# Reading a nanobody interface with a TraR/DksA zinc finger protein

The target is a TraR/DksA C4-type zinc finger protein from Gammaproteobacteria.

Target sequence: MPFQEYKRRLIQRKMELERQQVSLQQDLSKEHSHDFAEQAQERENDDVLTSLKHHAEAELAEINQALLRMEQGVYAQCTRCGAKINPARLEALPATAFCVNCSH

Starting nanobody, numbered sequentially along the chain: QLQLVESGGGLVQAGGSMRLSCAASGSISGLSMGWHRQAPGKQRELVAMITFDLTGYDDSVKGRFTISRDNTKNTVYLQMNSLKVEDTAVYYCARSELFSPDKDYWGQGTQVTVSS

Computed backbone of the complex, before any changes:
């Protein structure tokens, strides 16, 4: 199967991201200090954690859709124009849904 | 809302085996399902995951634990072999939506205690 290695890489990355999501959710649920200086630092830290959570969520969605395209037999097909996605691009970006011309 | 109920936990001697089950109230077909565990005083950690027919494992359990599922019974299994005292934890079944991974659905957990 020509895409088995890409599939394994995507599953490994998905597991890493889901572990990160569990940890980030637990950290974001912690109570904050009543000290104003500590609250300012805690809000800055929460903003960083929230940004990391959102980036992880976006990557997970991309991975899940790539795995779905593998199940449907259309993994290497650009979802915008239908052209074959270059194998070197899939090697570098296994979750991409777009050929280089559509990826702007 | 999908409900998940874990069962099969209990007390087992080190080196023993145990099989956990997670019954879902609805279809789990097409969902990412996983087992997590939480030892006293520690953060919950992902132990095993299944997406379609693909499985992933934490390094600490690789080769000893096997996740599987039966979509006709809406059930996920975790076969645990060669159990160690450090496997002692509450085990939780979870799902992630395929297109909305920022929310997991958790079961109530089942205690696994491995005695030396």
């Amino acid at each position: 199967m020509p895409f088995q290695e890409y599939k394994r890489r995507l599953i490994q990355r998905k597991m890493e991201l889901e572990r990160q999501q569990v940890s980030l959710q637990q950290d974001l649920s912690k109570e904050h200090s009543h000290d104003f200086a500590e609250q300012a630092q805690e809000r800055e830290n929460d903003d960083v954690l929230t940004s990391l959570k959102h980036h992880a969520e976006a990557e997970l969605a991309e991975i899940n859709q790539a795995l779905l395209r593998m199940e449907q037999g259309v993994y290497a097909q650009c979802t915008r124009c239908g052209a074959k996605i270059n194998p070197a691009r899939l090697e570098a970006l296994p979750a991409t849904a777009f050929c280089v011309n559509c990826s702007h | 809302q999908l409900q998940l109920v874990e069962s099969g936990g209990g007390l087992v001697q080190a080196g023993g085996s145990m099989r956990l089950s997670c019954a879902a109230s609805g279809s789990i077909s097409g969902l990412s399902m996983g087992w997590h565990r939480q030892a006293p005083g520690k953060q919950r950690e992902l132990v095993a995951m299944i997406t379609f027919d693909l499985t992933g494992y934490d390094d600490s359990v690789k080769g000893r634990f096997t996740i599987s599922r039966d979509n006709t019974k809406n059930t996920v299994y975790l076969q645990m072999n060669s159990l160690k005292v450090e496997d002692t934890a509450v085990y939780y079944c979870a799902r992630s939506e395929l297109f909305s991974p920022d929310k997991d659905y958790w079961g109530q957990g089942t205690q696994v205690t491995v005695s030396s």

All structures and binding effects described here are computed predictions, not measurements.

## Variant 1: Met49Trp

Q: The starting nanobody is the first parent, the design a variant has to beat. Its CDR2 residue Met49 rests against Lys14 and Met15 on a target helix. What does tryptophan do here?

A: Predicted binding is reduced, and the variant cannot be placed reliably on the target. The rigid double ring is probably too bulky for a space that flexible methionine fits.

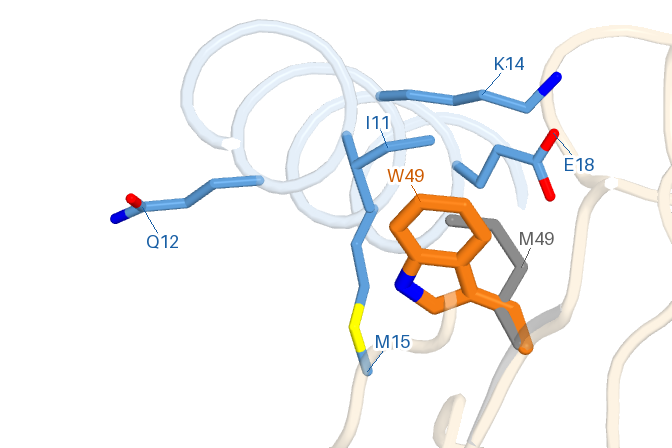
Met49Trp laid onto the parent's pose, with the old side chain gray, the new one orange and target residues, including Lys14 and Met15, blue. Here and below, any dashes link polar atoms that lie close in one sampled model; only those that persist from model to model count as bonds in the text.

## Variant 2: Asp58Gln

Q: Asp58 in CDR2 lies against target Arg19 and forms a salt bridge with it. How does glutamine compare?

A: It ranks lower, with no dependable model of the complex. Glutamine can form hydrogen bonds but is neutral, so the lost charge pairing is the likely cost.

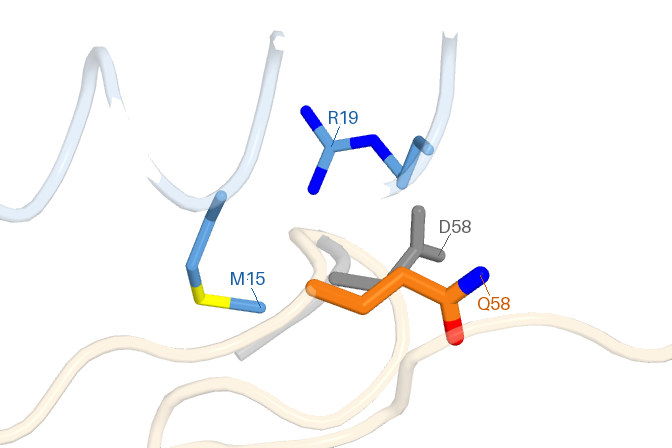
Asp58Gln beside target Met15 and Arg19.

## Variant 3: Phe99Arg

Q: Phe99 in CDR3 contacts target Gln65 and Leu68. What follows when it becomes arginine?

A: Predicted binding is reduced, and the binding geometry is uncertain. A long, charged side chain may be hard to accommodate beside the target's nonpolar Leu68.

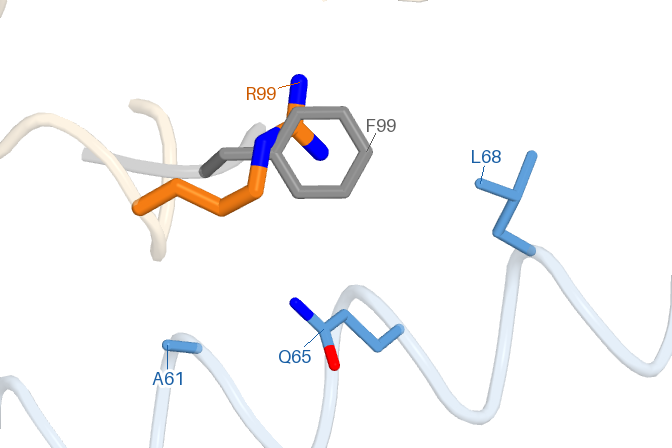
Phe99Arg laid onto the parent's pose, near target Ala61, Gln65 and Leu68.

## Variant 4: Leu54Gly

Q: Leu54 in CDR2 leans on target Lys7 and Ile11. Glycine removes the side chain altogether, with what effect?

A: The variant ranks lower and finds no convincing position. Glycine leaves little to meet target Ile11 and may also loosen the loop.

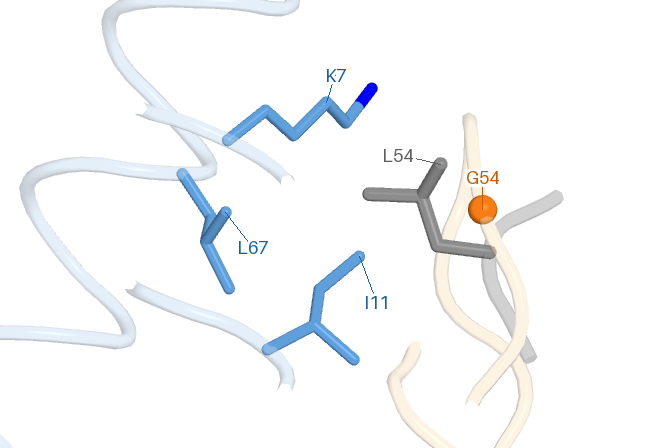
Leu54Gly with target Lys7, Ile11 and Leu67.

## Variant 5: Asp53His

Q: Asp53 in CDR2 sits near another negative charge, target Glu71. How does histidine fare in its place?

A: It ranks lower, and its contacts cannot be read reliably. Easing the repulsion would be expected to help, so the parent's contacts do not explain this result.

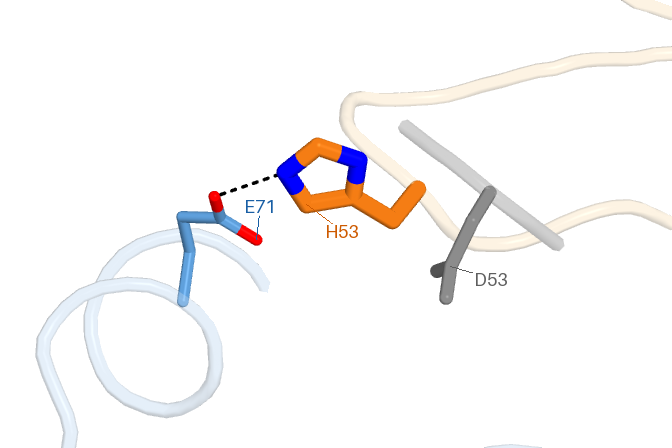
Asp53His near target Glu71.

## Variant 6: Gly56Ala

Q: Gly56 in CDR2 only grazes target Met15. What comes of adding a methyl group with alanine?

A: Predicted binding is reduced, and no clear arrangement emerges. Space may be tight, or the backbone may need a shape that glycine adopts more easily.

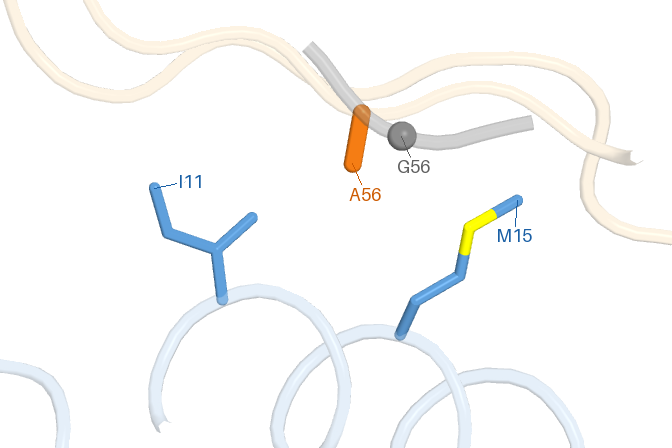
Gly56Ala beside target Ile11 and Met15.

## Variant 7: Phe52Met

Q: Phe52 in CDR2 sits against Leu67, Leu68 and Glu71 on a target helix. What happens with methionine, which is also nonpolar?

A: The parent stays ahead of this variant, whose placement is unresolved. A thin, flexible chain probably covers the target's two leucines less well than a flat ring.

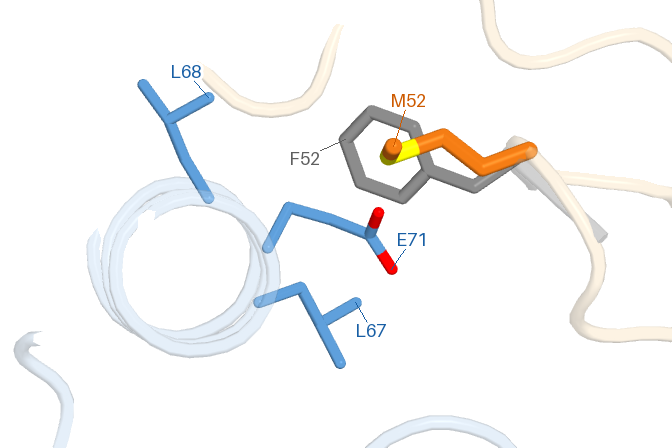
Phe52Met laid onto the parent's pose, with target Leu67, Leu68 and Glu71.

## Variant 8: Met49Val

Q: The nanobody's Met49, which meets target Lys14 and Met15, now becomes the smaller valine. Where does this variant rank?

A: It ranks lower, without a trustworthy bound structure. Short, branched valine may not reach the helix. Together with tryptophan, it suggests that shape matters here as well as nonpolar character.

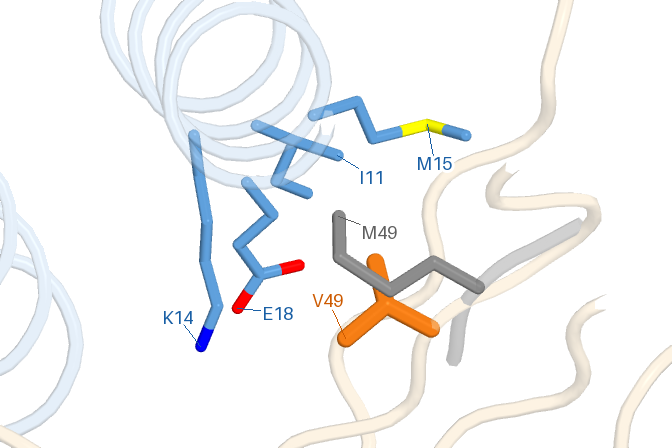
Met49Val with target Ile11, Lys14, Met15 and Glu18.

## Variant 9: Phe52Leu

Q: Leucine replaces the nanobody's Phe52, the ring against target Leu67, Leu68 and Glu71. How does the prediction respond?

A: Predicted binding is reduced, and the complex is poorly defined. Both nonaromatic replacements fall short, which points to a preference for the broad ring.

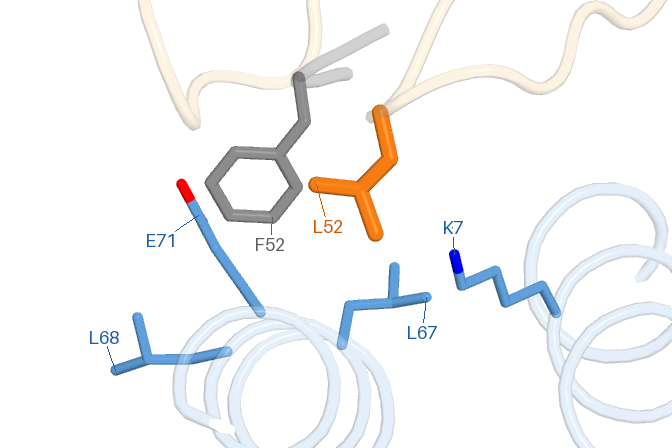
Phe52Leu with target Lys7, Leu67, Leu68 and Glu71.

## Variant 10: Leu98Gln

Q: Leu98 in CDR3 rests on target Asn64 and also makes a backbone hydrogen bond to it. What does polar glutamine do?

A: The variant ranks lower and has no settled position. A backbone bond can in principle survive a mutation, but leucine's packing may be what holds it in place.

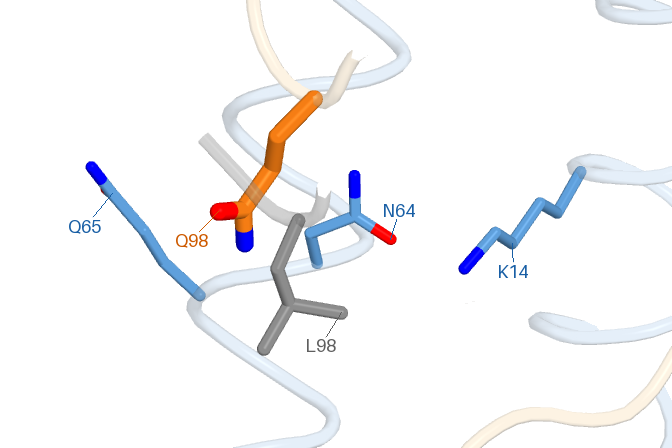
Leu98Gln near target Lys14, Asn64 and Gln65.

## Variant 11: Lys103Tyr

Q: Lys103 in CDR3 has no consistent contact with the target. What is the effect of tyrosine here?

A: Predicted binding is greatly improved, and this variant becomes the parent. Tyr103 has no steady partner in this model either, so direct contacts do not explain the gain. Trading a flexible, charged chain for a ring may change how CDR3 sits.

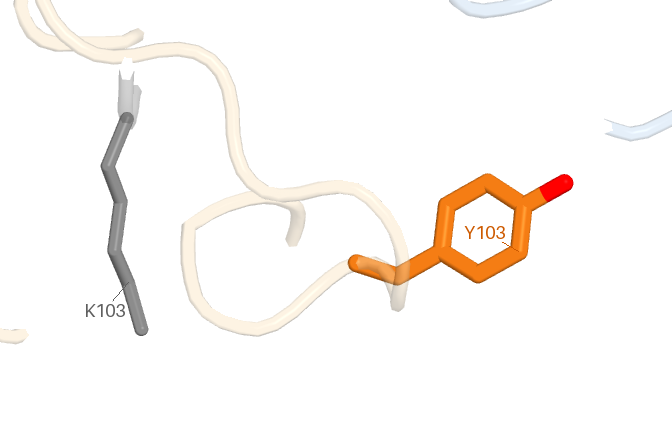
Lys103Tyr, with the previous nanobody laid onto the new pose.

## Variant 12: Phe99Tyr

Q: In the new parent, CDR3's Phe99 no longer touches the target consistently. Tyrosine adds a hydroxyl to its ring, with what result?

A: The variant ranks far lower and cannot be positioned with confidence. The parent's contacts offer no explanation, though the hydroxyl might crowd its surroundings or be buried without a partner.

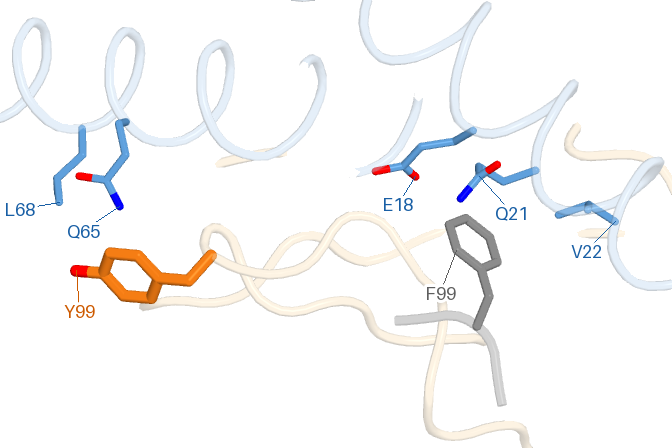
Phe99Tyr laid onto the parent's pose, with target Glu18, Gln21, Val22, Gln65 and Leu68.

## Variant 13: Asp102Gly

Q: Asp102 in CDR3 lies near target Glu57 in the starting design but has no stable contact in the parent. How does glycine fare?

A: It ranks higher and is carried forward with Lys103Tyr. Gly102 makes no lasting contact itself, but the nanobody's Leu98 regains its backbone hydrogen bond to target Asn64, and Phe99 again meets target Gln65 and Leu68. Removing a charge or freeing the backbone may let the loop settle against the helix.

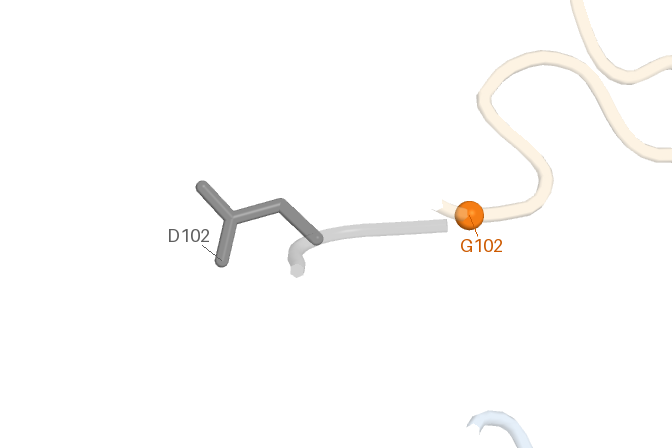
Asp102Gly, with the previous nanobody laid onto the new pose.

## Variant 14: Leu98Gln

Q: In this parent, Leu98 lies against target Asn64 with its backbone hydrogen bond in place. What does glutamine do in the altered CDR3?

A: Predicted binding is reduced. Gln98 only brushes target Asn64 and Leu68, and the hydrogen bond is gone. This supports the idea that leucine helps position the backbone.

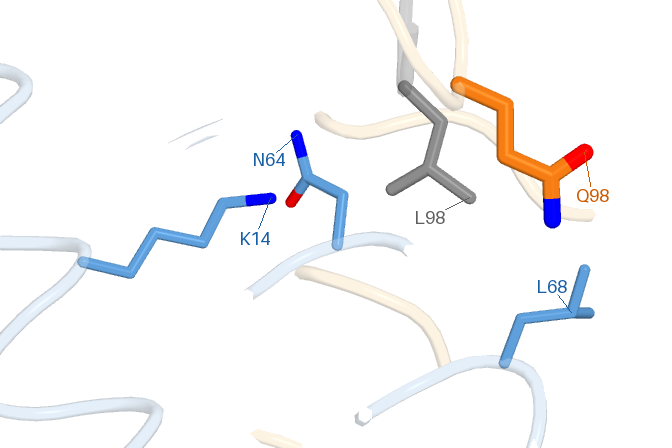
Leu98Gln with target Lys14, Asn64 and Leu68.

## Variant 15: Ser32Pro

Q: Ser32 in CDR1 forms a hydrogen bond with target Lys14. What happens when it becomes proline?

A: The variant ranks far lower, with no reliable bound arrangement. Proline lacks serine's hydroxyl and restricts the backbone, so it may both remove the bond and distort the loop.

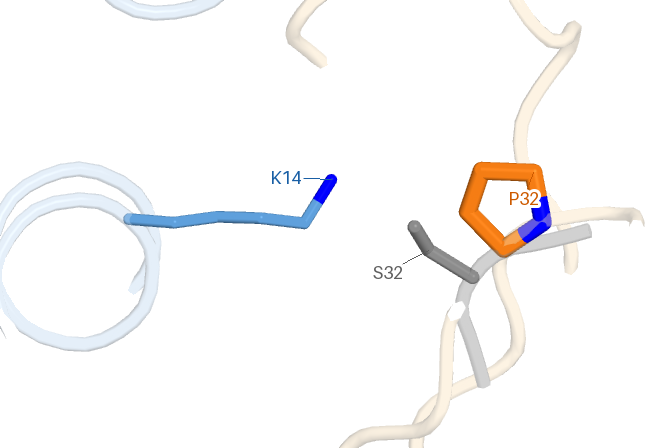
Ser32Pro beside target Lys14.

## Variant 16: Thr55Pro

Q: Thr55 in CDR2 makes glancing contact with target Ile11. What happens when this residue becomes proline?

A: Predicted binding is improved, and Thr55Pro joins Asp102Gly and Lys103Tyr in the parent. Pro55 touches target Ile11 just as lightly, so its contacts do not account for the gain. Proline may steady CDR2 in a shape that suits the target.

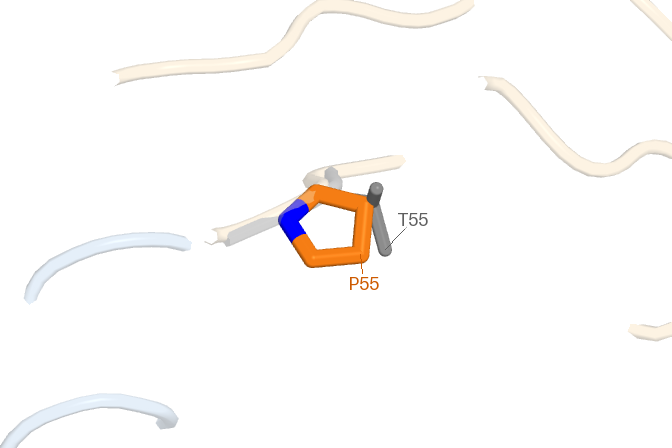
Close-up of Thr55Pro.

## Variant 17: Met49Lys

Q: The nanobody's Met49 now contacts target Ile11, Lys14 and Met15. How does lysine, also long and unbranched, compare?

A: Predicted binding is sharply reduced, and the placement becomes uncertain. Lysine probably brings a positive charge into a largely nonpolar site, next to the like charge of target Lys14.

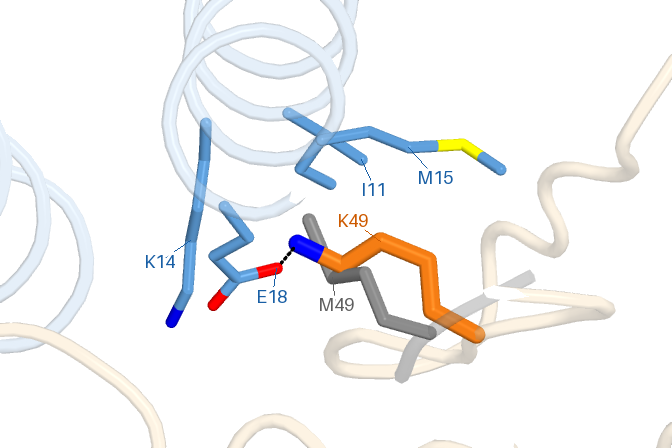
Met49Lys with target Ile11, Lys14, Met15 and Glu18.

## Variant 18: Leu54Ser

Q: Leu54 in CDR2 still rests on target Lys7 and Ile11. Where does small, polar serine rank?

A: It ranks about level with the parent, which keeps leucine. Ser54 holds the contact with target Ile11 but loses Lys7. Glycine's earlier penalty may therefore reflect flexibility or having no side chain at all, although the two parents differ.

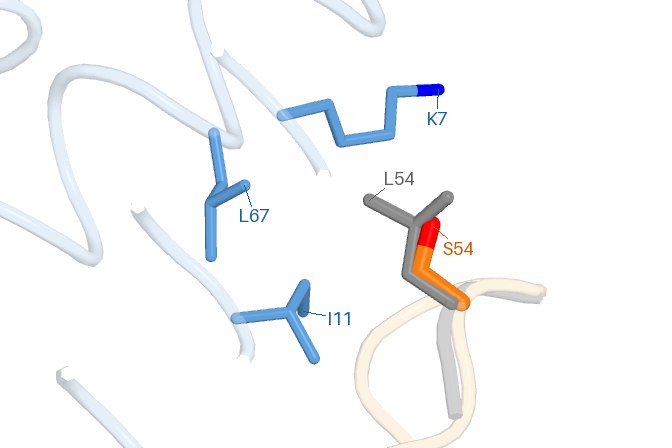
Leu54Ser with target Lys7, Ile11 and Leu67.

## Variant 19: Phe99Asn

Q: Phe99 in CDR3 now lies against target Asn64, Gln65 and Leu68. What does asparagine do here?

A: Predicted binding is essentially unchanged, and the parent keeps phenylalanine. Asn99 makes no persistent contact, which suggests that the ring's packing is dispensable. Arginine and tyrosine, tried in earlier parents, may have suffered from what they added.

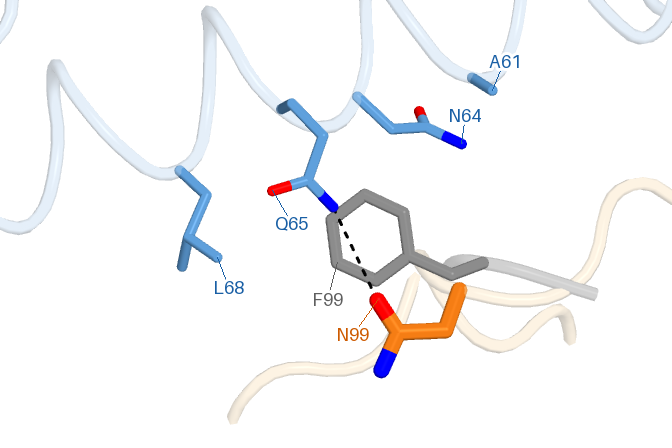
Phe99Asn with target Ala61, Asn64, Gln65 and Leu68.

## The final design

The best design carries Thr55Pro, Asp102Gly and Lys103Tyr. It ranks far higher than the start, and its interface is predicted with confidence. In this model Tyr103 does have a partner, lying against target Glu18 and forming a hydrogen bond with it.

Final sequence: QLQLVESGGGLVQAGGSMRLSCAASGSISGLSMGWHRQAPGKQRELVAMITFDLPGYDDSVKGRFTISRDNTKNTVYLQMNSLKVEDTAVYYCARSELFSPGYDYWGQGTQVTVSS

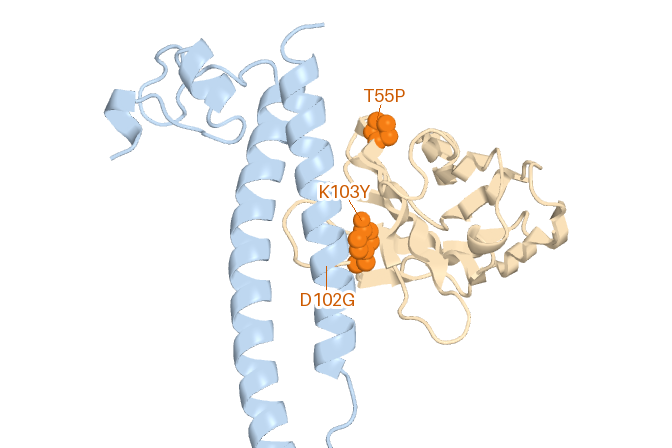
The whole final complex, with the target pale blue, the nanobody pale orange and side chains that differ from the start as orange spheres.

## What this target wants from a binder

The predictions favor well-fitted nonpolar side chains against the target's helices: methionine at nanobody position 49 for target Ile11, Lys14 and Met15, phenylalanine at 52 for target Leu67, Leu68 and Glu71, and leucine at 98 for target Asn64.

Around these they favor polar partners: Asp58 for target Arg19, Ser32 for target Lys14 and Tyr103 for target Glu18. The Ser32 bond appears in an intermediate parent but is not among the final contacts. Framework residues Gln43 to Leu46 also meet the target between Met15 and Asp27, though no variant tests them.

Loop shape seems to matter too, since proline at 55 and glycine at 56 and 102 are preferred despite little direct contact. Conversely, positions 54 and 99 touch the target yet tolerate serine and asparagine, respectively.

In the nanobody, the predictions disfavor bulk, branching or positive charge at 49, loss of the ring at 52, glutamine at 58 or 98, and arginine or tyrosine at 99. They also count against proline at 32, histidine at 53 and glycine at 54.